# Shaping a minibinder against a Bacillales nucleotidyltransferase

The target, a nucleotidyltransferase from Bacillales (possibly one domain of it): MLLDEIEKDKDNILDIFDRYGASNVRIMGSVSKREETELSDIDFVVTLYKLPDGKSDLVRYMGLLKDLESYFKRNIDLADEEQICTMYRKALSEAYHLER

The starting binder, 78 residues long: MSIKDVIEELRELIKEEGLYDRFLVELAKEIKDRHEAGISLEAIRAELPDFIYYAKKRQRYVEPDKRPFTEEELEILQ

Co-folded model of the target and the binder:
């Protein structure tokens, strides 16, 4: 299952997030439940640190997502824990934590 | 083609896609910064579909920001 592949390569994957100031990497959705198909998205939730003035939060988000999509060759969804809508709180409480 | 033309195209896309005003100001500043850094307007314009695509993905997970624009932000949009 995809979680096992992610864990096997987690140092490289977490390095991608580190380049963009993203920490506390968690996985939600079908992948976290080991119910994914080959067509399933990978749903990440992270903590993003505050950017210096003049840097676009959206452009960082775009770069991170592009790098993840290139790495996984799948559609990636990404949420920032500090801005996430309350409707996702239950899913977040059940998330898989990806740690070094 | 001018920087104002590109920003107006962005504004129309933000409106058409129902994106929050926060993305208009943020991306307009990015467009201006890239132009001042010497990136061609054609290259910047070609990235607008990507900016819109990723703004829509981000907007799914965040609440709207309804505060009025500051004077600085309004100047960016001109």
């Amino acid at each position: 299952m995809l979680l096992d592949e992610i864990e096997k390569d987690k140092d490289n994957i977490l390095d991608i997030f580190d380049r963009y100031g993203a920490s506390n990497v968690r996985i939600m959705g079908s992948v976290s439940k080991r119910e994914e198909t080959e067509l399933s998205d990978i749903d990440f939730v992270v903590t993003l640190y505050k950017l210096p003035d003049g840097k676009s939060d959206l452009v960082r988000y775009m770069g991170l997502l592009k790098d993840l999509e290139s790495y996984f060759k799948r559609n990636i969804d990404l949420a920032d824990e500090e801005q996430i809508c309350t409707m996702y709180r239950k899913a977040l409480s059940e998330a898989y934590h990806l740690e070094r | 083609m001018s920087i104002k033309d590109v920003i107006e195209e962005l504004r129309e896309l933000i409106k058409e896609e129902g994106l929050y005003d926060r993305f208009l100001v943020e991306l307009a500043k990015e467009i201006k910064d890239r132009h001042e850094a010497g990136i061609s307007l054609e290259a910047i314009r070609a990235e607008l579909p990507d900016f819109i695509y990723y703004a829509k993905k981000r907007q799914r997970y965040v609440e709207p920001d309804k505060r009025p624009f500051t004077e600085e932000e309004l100047e960016i949009l001109q």

All structures here were computed, and every verdict on binding is a prediction from a modeled interface, with nothing measured.

The site centered on a target helix bearing the greasy Leu58, Val59, Tyr61, Met62 and Leu65, followed by the charged Lys66 and Glu69. Nearby lay a strand carrying Asp77 and loops carrying Ser56, Gln83 and Cys85. The binder met this surface mainly with its second and third helices. Each variant was compared with its parent, the best design up to that point.

## 1. Tyr54Ile

Tyr54, in the binder's third helix, lay against target Met62, Leu65 and Lys66 and hydrogen-bonded to Glu69. In the model, Tyr54Ile appeared to have no effect on binding, so the starting design remained the parent. Isoleucine touched target Leu58, Tyr61 and Met62, while binder Tyr53 took over the bond to Glu69, perhaps compensating.

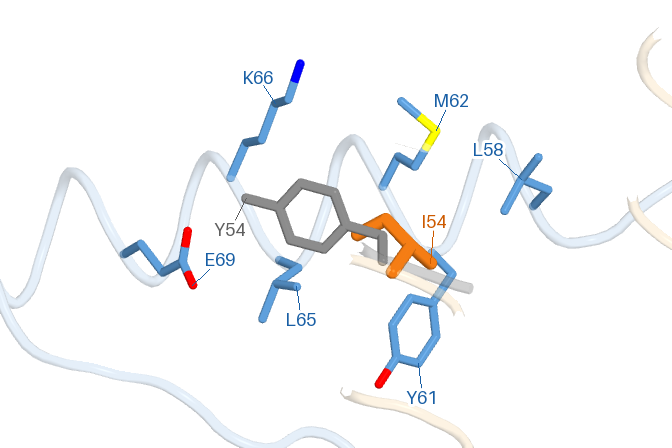
Tyr54Ile near target Met62, Leu65 and Glu69, with the old side chain gray, the new one orange and target residues blue. These views use one predicted model apiece and draw its polar contacts as dashes; a bond that most other predictions lack is treated as absent in the text.

## 2. Glu26Gln and Ala55Leu

Glu26, in the binder's second helix, hydrogen-bonded to target Ser56 and the backbone of Asp57 and Leu58; binder Ala55 touched Leu58. The double change was predicted to be neutral. Both new side chains rested on target Leu58, and losing the glutamate's hydrogen bonds carried no evident net cost.

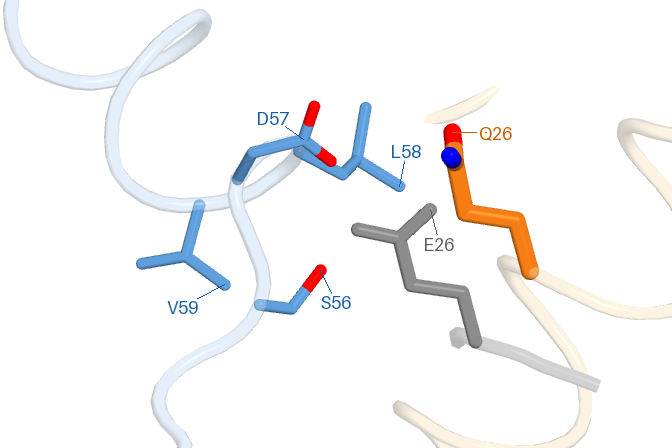
Glu26Gln beside target Ser56, Asp57 and Leu58.

## 3. Asp33Thr

Binder Asp33, in the second helix, only grazed target Gly54. This variant was expected to bind as strongly as the parent. Threonine made no lasting contact, suggesting a position outside the working interface.

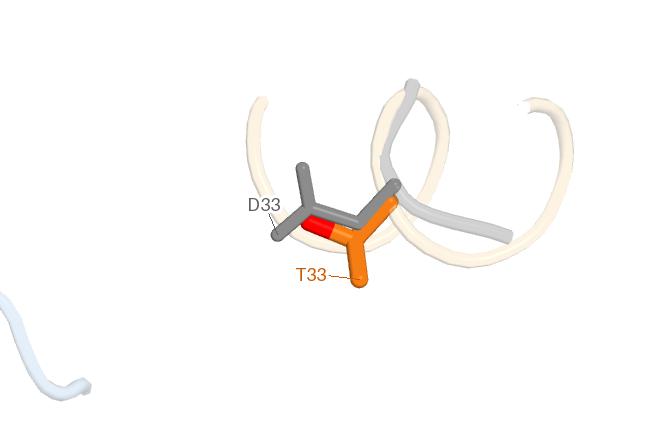
Asp33Thr, with the old binder overlaid on the new pose and no target residue near enough to draw.

## 4. Asp50Glu

Asp50, in the binder's third helix, formed a salt bridge with target Lys66. Predicted affinity after Asp50Glu was unchanged. The longer acid kept the bridge and reached target Met62, apparently adding little.

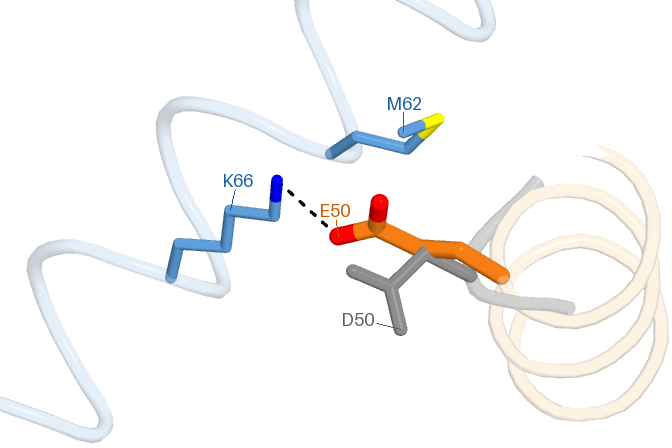
Asp50Glu with target Met62 and Lys66.

## 5. Glu26Lys and Phe51Ile

Binder Glu26 bonded to the target's Ser56 loop, and Phe51, in the third helix, leaned on target Met62. Together, the replacements appeared to impair modeled binding. Lysine barely reached target Asp57, and isoleucine shifted to Leu58. Lysine cannot accept backbone hydrogen bonds and isoleucine lacks a broad ring, so either could have been responsible.

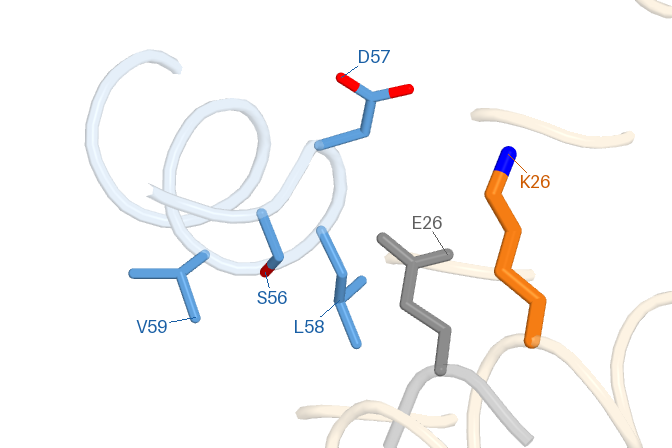
Glu26Lys near target Ser56, Asp57 and Leu58.

## 6. Glu26Asn and Arg60Gln

Binder Glu26 engaged target Ser56 through Leu58, while Arg60, in the third helix, paired with target Asp77. The change was computed to be neutral for binding. Asparagine still touched target Ser56 and Leu58, but glutamine only skimmed Cys85. New salt bridges, from binder Lys57 to target Glu69 and binder Arg58 to target Asp80, may have offset the lost one.

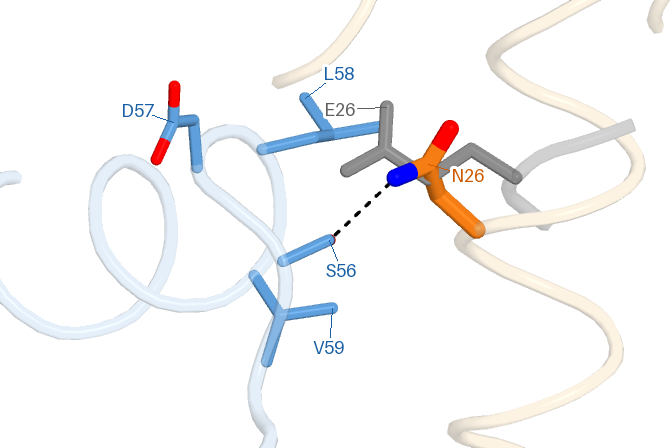
Glu26Asn alongside target Ser56 and Leu58.

## 7. Phe51Ile and Arg60Trp

In the parent, Phe51 covered target Met62 and Arg60 bridged to target Asp77. The variant was predicted to bind less strongly. Isoleucine kept contact with Met62, but tryptophan lost the bridge and hardly met target Tyr88. Phe51Ile had now featured in two setbacks, which made it suspect without isolating it.

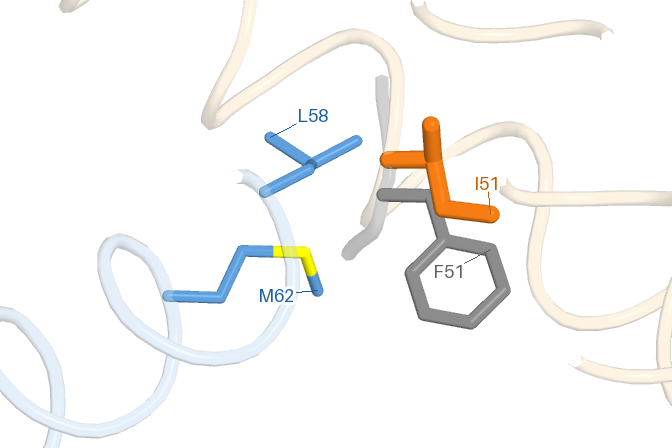
Phe51Ile with target Leu58 and Met62.

## 8. Tyr54Glu

Binder Tyr54 spanned target Met62, Leu65 and Lys66 and bonded to Glu69. Computed affinity fell after Tyr54Glu. Glutamate sat against target Tyr61 and Met62. Since isoleucine had been tolerated, the likely problem was a charge on a greasy surface, where shedding water is costly.

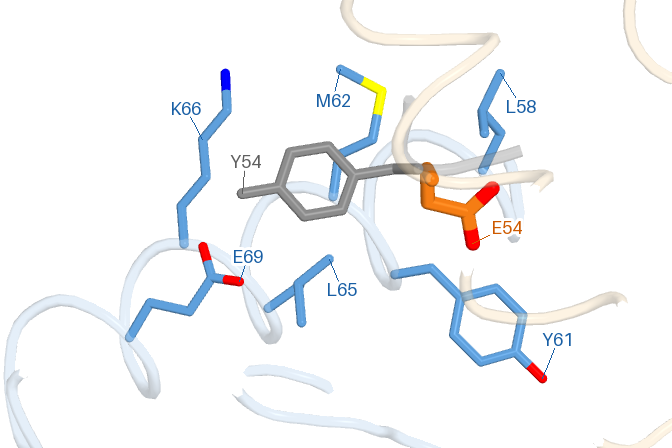
Tyr54Glu near target Tyr61, Met62 and Glu69.

## 9. Asp33Glu

The binder's Asp33 scarcely touched target Gly54. Asp33Glu appeared to leave predicted binding alone. Even the longer side chain found no steady partner, and a new bridge from binder Arg60 to target Asp41 brought no net gain.

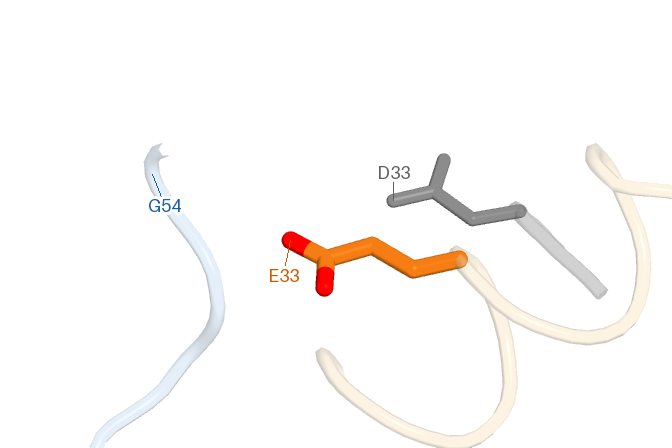
Asp33Glu and target Gly54.

## 10. Glu26Met and Glu30Lys

These second-helix glutamates faced the start of the target helix, Glu26 bonding around Ser56 and Glu30 touching Val59. The change was predicted to hurt binding severely. The complex could not be modeled reliably, leaving no contacts to interpret. Removing two acids and adding a base near target Lys55 may have been unfavorable, but the replacements' effects could not be separated.

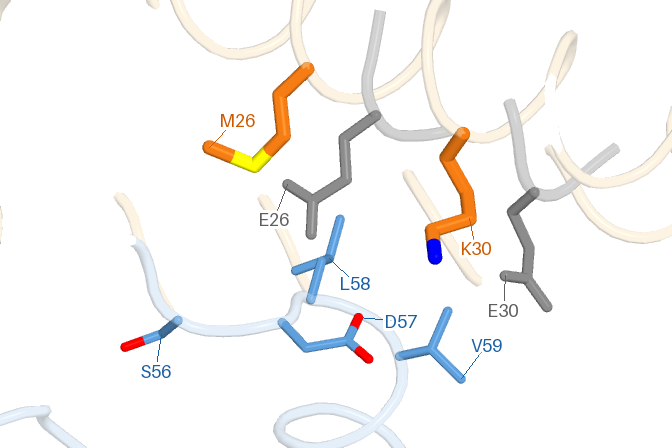
Glu26Met and Glu30Lys with target Ser56, Asp57, Leu58 and Val59.

## 11. Tyr61Phe

The binder's Tyr61, in the third helix, nestled against target Asp77, Ala79 and Tyr88, with a backbone hydrogen bond to Cys85. The variant's modeled binding matched the parent's. Phenylalanine preserved those contacts and added target Leu78, implying that the hydroxyl was dispensable.

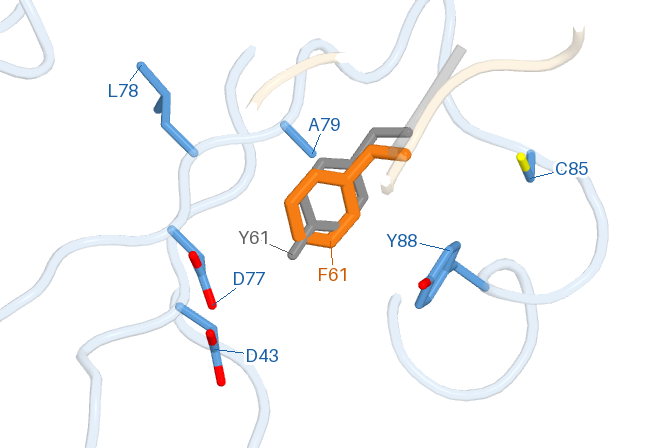
Tyr61Phe among target Asp77, Leu78, Ala79 and Tyr88.

## 12. Tyr54Val

Binder Tyr54 reached along the target helix from Met62 to Glu69. Expected affinity after Tyr54Val was about the same. Like isoleucine, valine settled on target Leu58, Tyr61 and Met62, so this patch seemed to accept a smaller uncharged group.

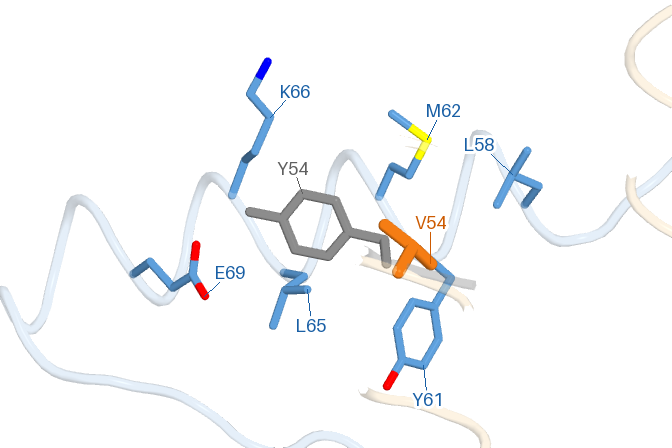
Tyr54Val near target Leu58, Tyr61 and Met62.

## 13. Glu30Leu and Phe51Trp

Binder Glu30 rested on target Val59, and Phe51 on target Met62. The pair appeared to have no effect on predicted binding. Each new residue kept its predecessor's partner. The added hydrophobic bulk may have been balanced by binder Glu26 losing contacts with target Ser56 and Leu58.

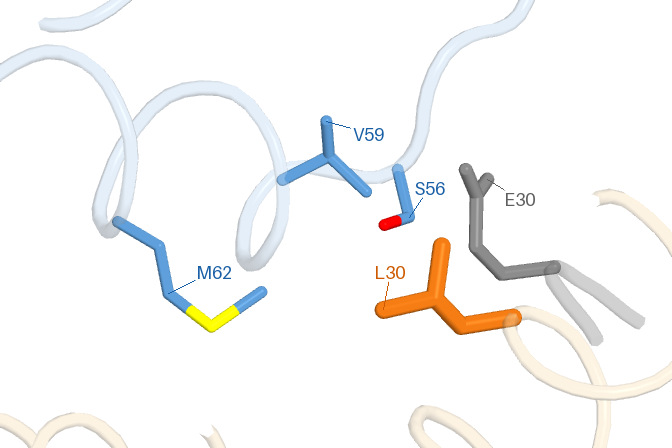
Glu30Leu with target Ser56, Val59 and Met62.

## 14. Asp33Ala

Binder Asp33 lay at the fringe, just brushing target Gly54. The Asp33Ala change was neutral in the prediction. Alanine had no stable target contact, reinforcing the impression that this position contributed little.

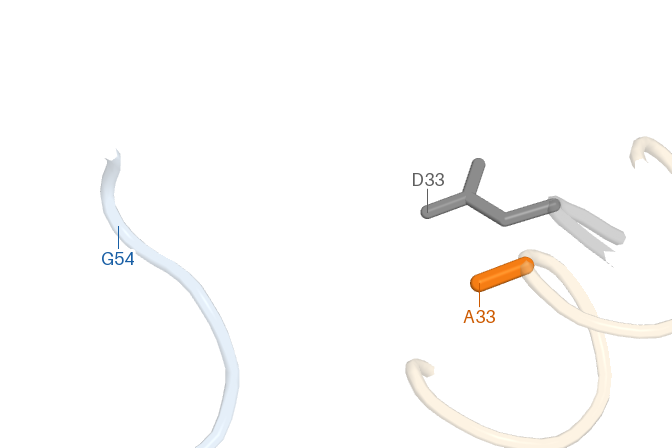
Asp33Ala and target Gly54.

## 15. Glu26Asp and Val62Thr

Binder Glu26 hydrogen-bonded around target Ser56, while Val62, in the loop after the third helix, barely met target Gln83 and Cys85. The variant was predicted to bind more strongly and became the parent.

Aspartate touched target Ser56 and Leu58 without the old hydrogen bonds, and threonine settled against Gln83. Binder Leu27 gained target Met62, Tyr53 bonded to target Glu69, and Arg58 bridged to target Asp80. A shorter acid and a more polar loop residue may have let the binder seat better, though neither could be credited alone.

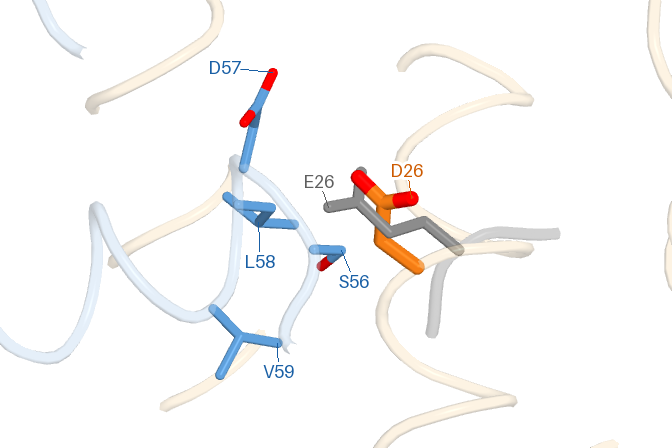
Glu26Asp beside target Ser56 and Leu58.

## 16. Asp26Ile and Arg58Lys

The new parent's Asp26 touched target Ser56 and Leu58. Its third-helix Arg58 lay on target Leu58 and Tyr61, bridged to Asp80 and bonded to Gln83. Predicted affinity after both replacements was reduced. Lysine retained all of arginine's partners, whereas isoleucine kept only Leu58, hinting that a branched hydrophobe suited this polar edge poorly.

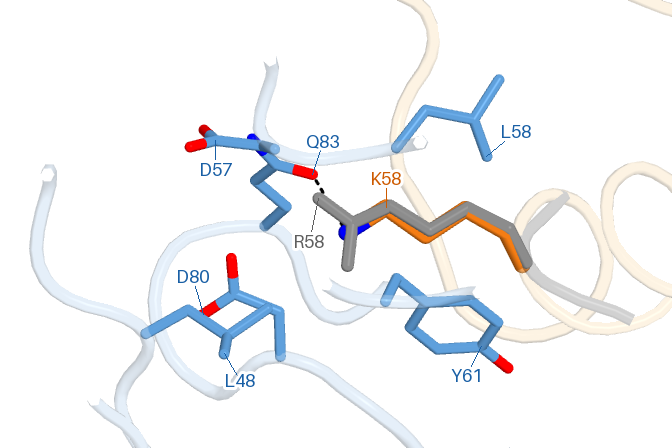
Arg58Lys with target Leu58, Tyr61, Asp80 and Gln83.

## 17. Arg58Lys

Here only binder Arg58 was replaced, the residue contacting target Leu58, Tyr61, Asp80 and Gln83. Arg58Lys appeared to improve modeled binding and was carried forward.

Lysine lost the Asp80 bridge but kept the other partners and added a hydrogen bond, involving the backbone, with target Tyr61. Binder Lys57 also gained a bridge to target Glu69. The slimmer side chain may simply have fitted better. This result pointed to Asp26Ile as the liability in the previous variant.

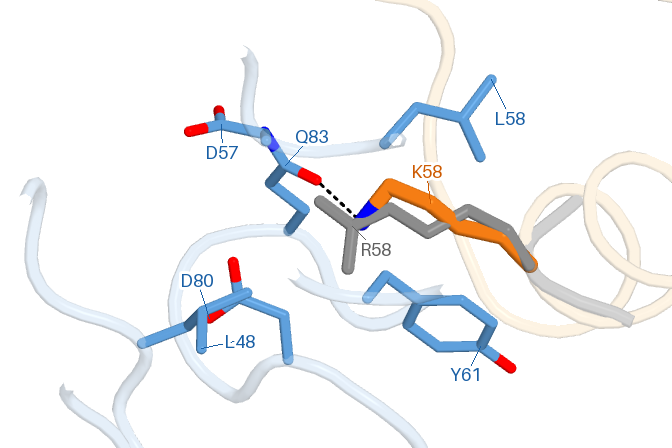
Arg58Lys amid target Leu58, Tyr61, Asp80 and Gln83.

## 18. Tyr54Ser

Binder Tyr54 still touched target Met62, Leu65, Lys66 and Glu69. The Tyr54Ser change was predicted to be neutral, and the parent stayed. Serine touched only Met62, while binder Tyr53 packed against target Glu69, possibly covering part of the loss. The ring again seemed optional when its replacement was uncharged.

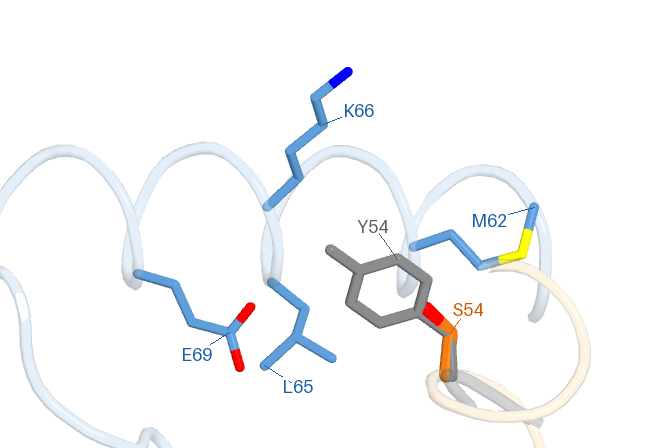
Tyr54Ser near target Met62, Leu65, Lys66 and Glu69.

## What this target wants

The best design was variant 17, carrying Glu26Asp, Arg58Lys and Val62Thr. It had a confidently modeled interface and was predicted to bind far better than the starting design.

Its sequence: MSIKDVIEELRELIKEEGLYDRFLVDLAKEIKDRHEAGISLEAIRAELPDFIYYAKKKQRYTEPDKRPFTEEELEILQ

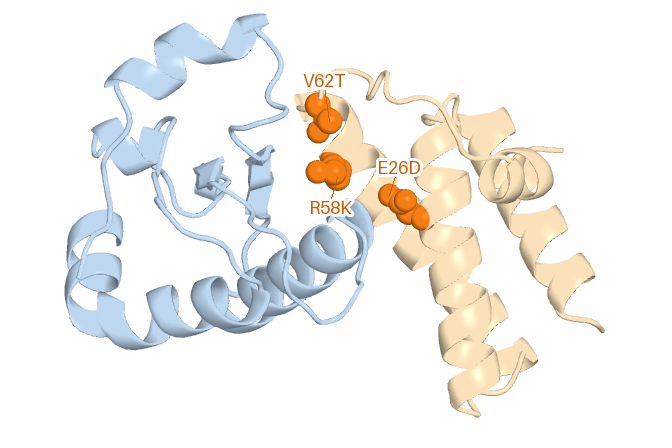
The final complex, with the target pale blue, the binder pale orange and side chains that differ from the start as orange spheres.

The predictions favored a hydrophobic center, with binder Phe23, Leu27, Phe51 and Tyr54 covering target Leu58, Met62 and Leu65. Position 51 seemed to prefer an aromatic, although it was never changed alone. Position 54 accepted tyrosine, isoleucine, valine or serine. At binder position 61, either tyrosine or phenylalanine served against target Ala79 and Tyr88.

Around that center, the models favored polar residues. On the binder, these were aspartate at 26 beside target Ser56, lysine at 58 reaching target Gln83, and threonine at 62, tested only with Asp26. Binder Lys57, never varied, linked target Glu69, Asn75 and Asp77, and Glu30 paired with target Lys55. Binder position 33 was indifferent to the replacements tried.

The predictions argued against glutamate at binder position 54 and isoleucine at 26, against pairing Phe51Ile with Glu26Lys or Arg60Trp, and most strongly against combining Glu26Met with Glu30Lys.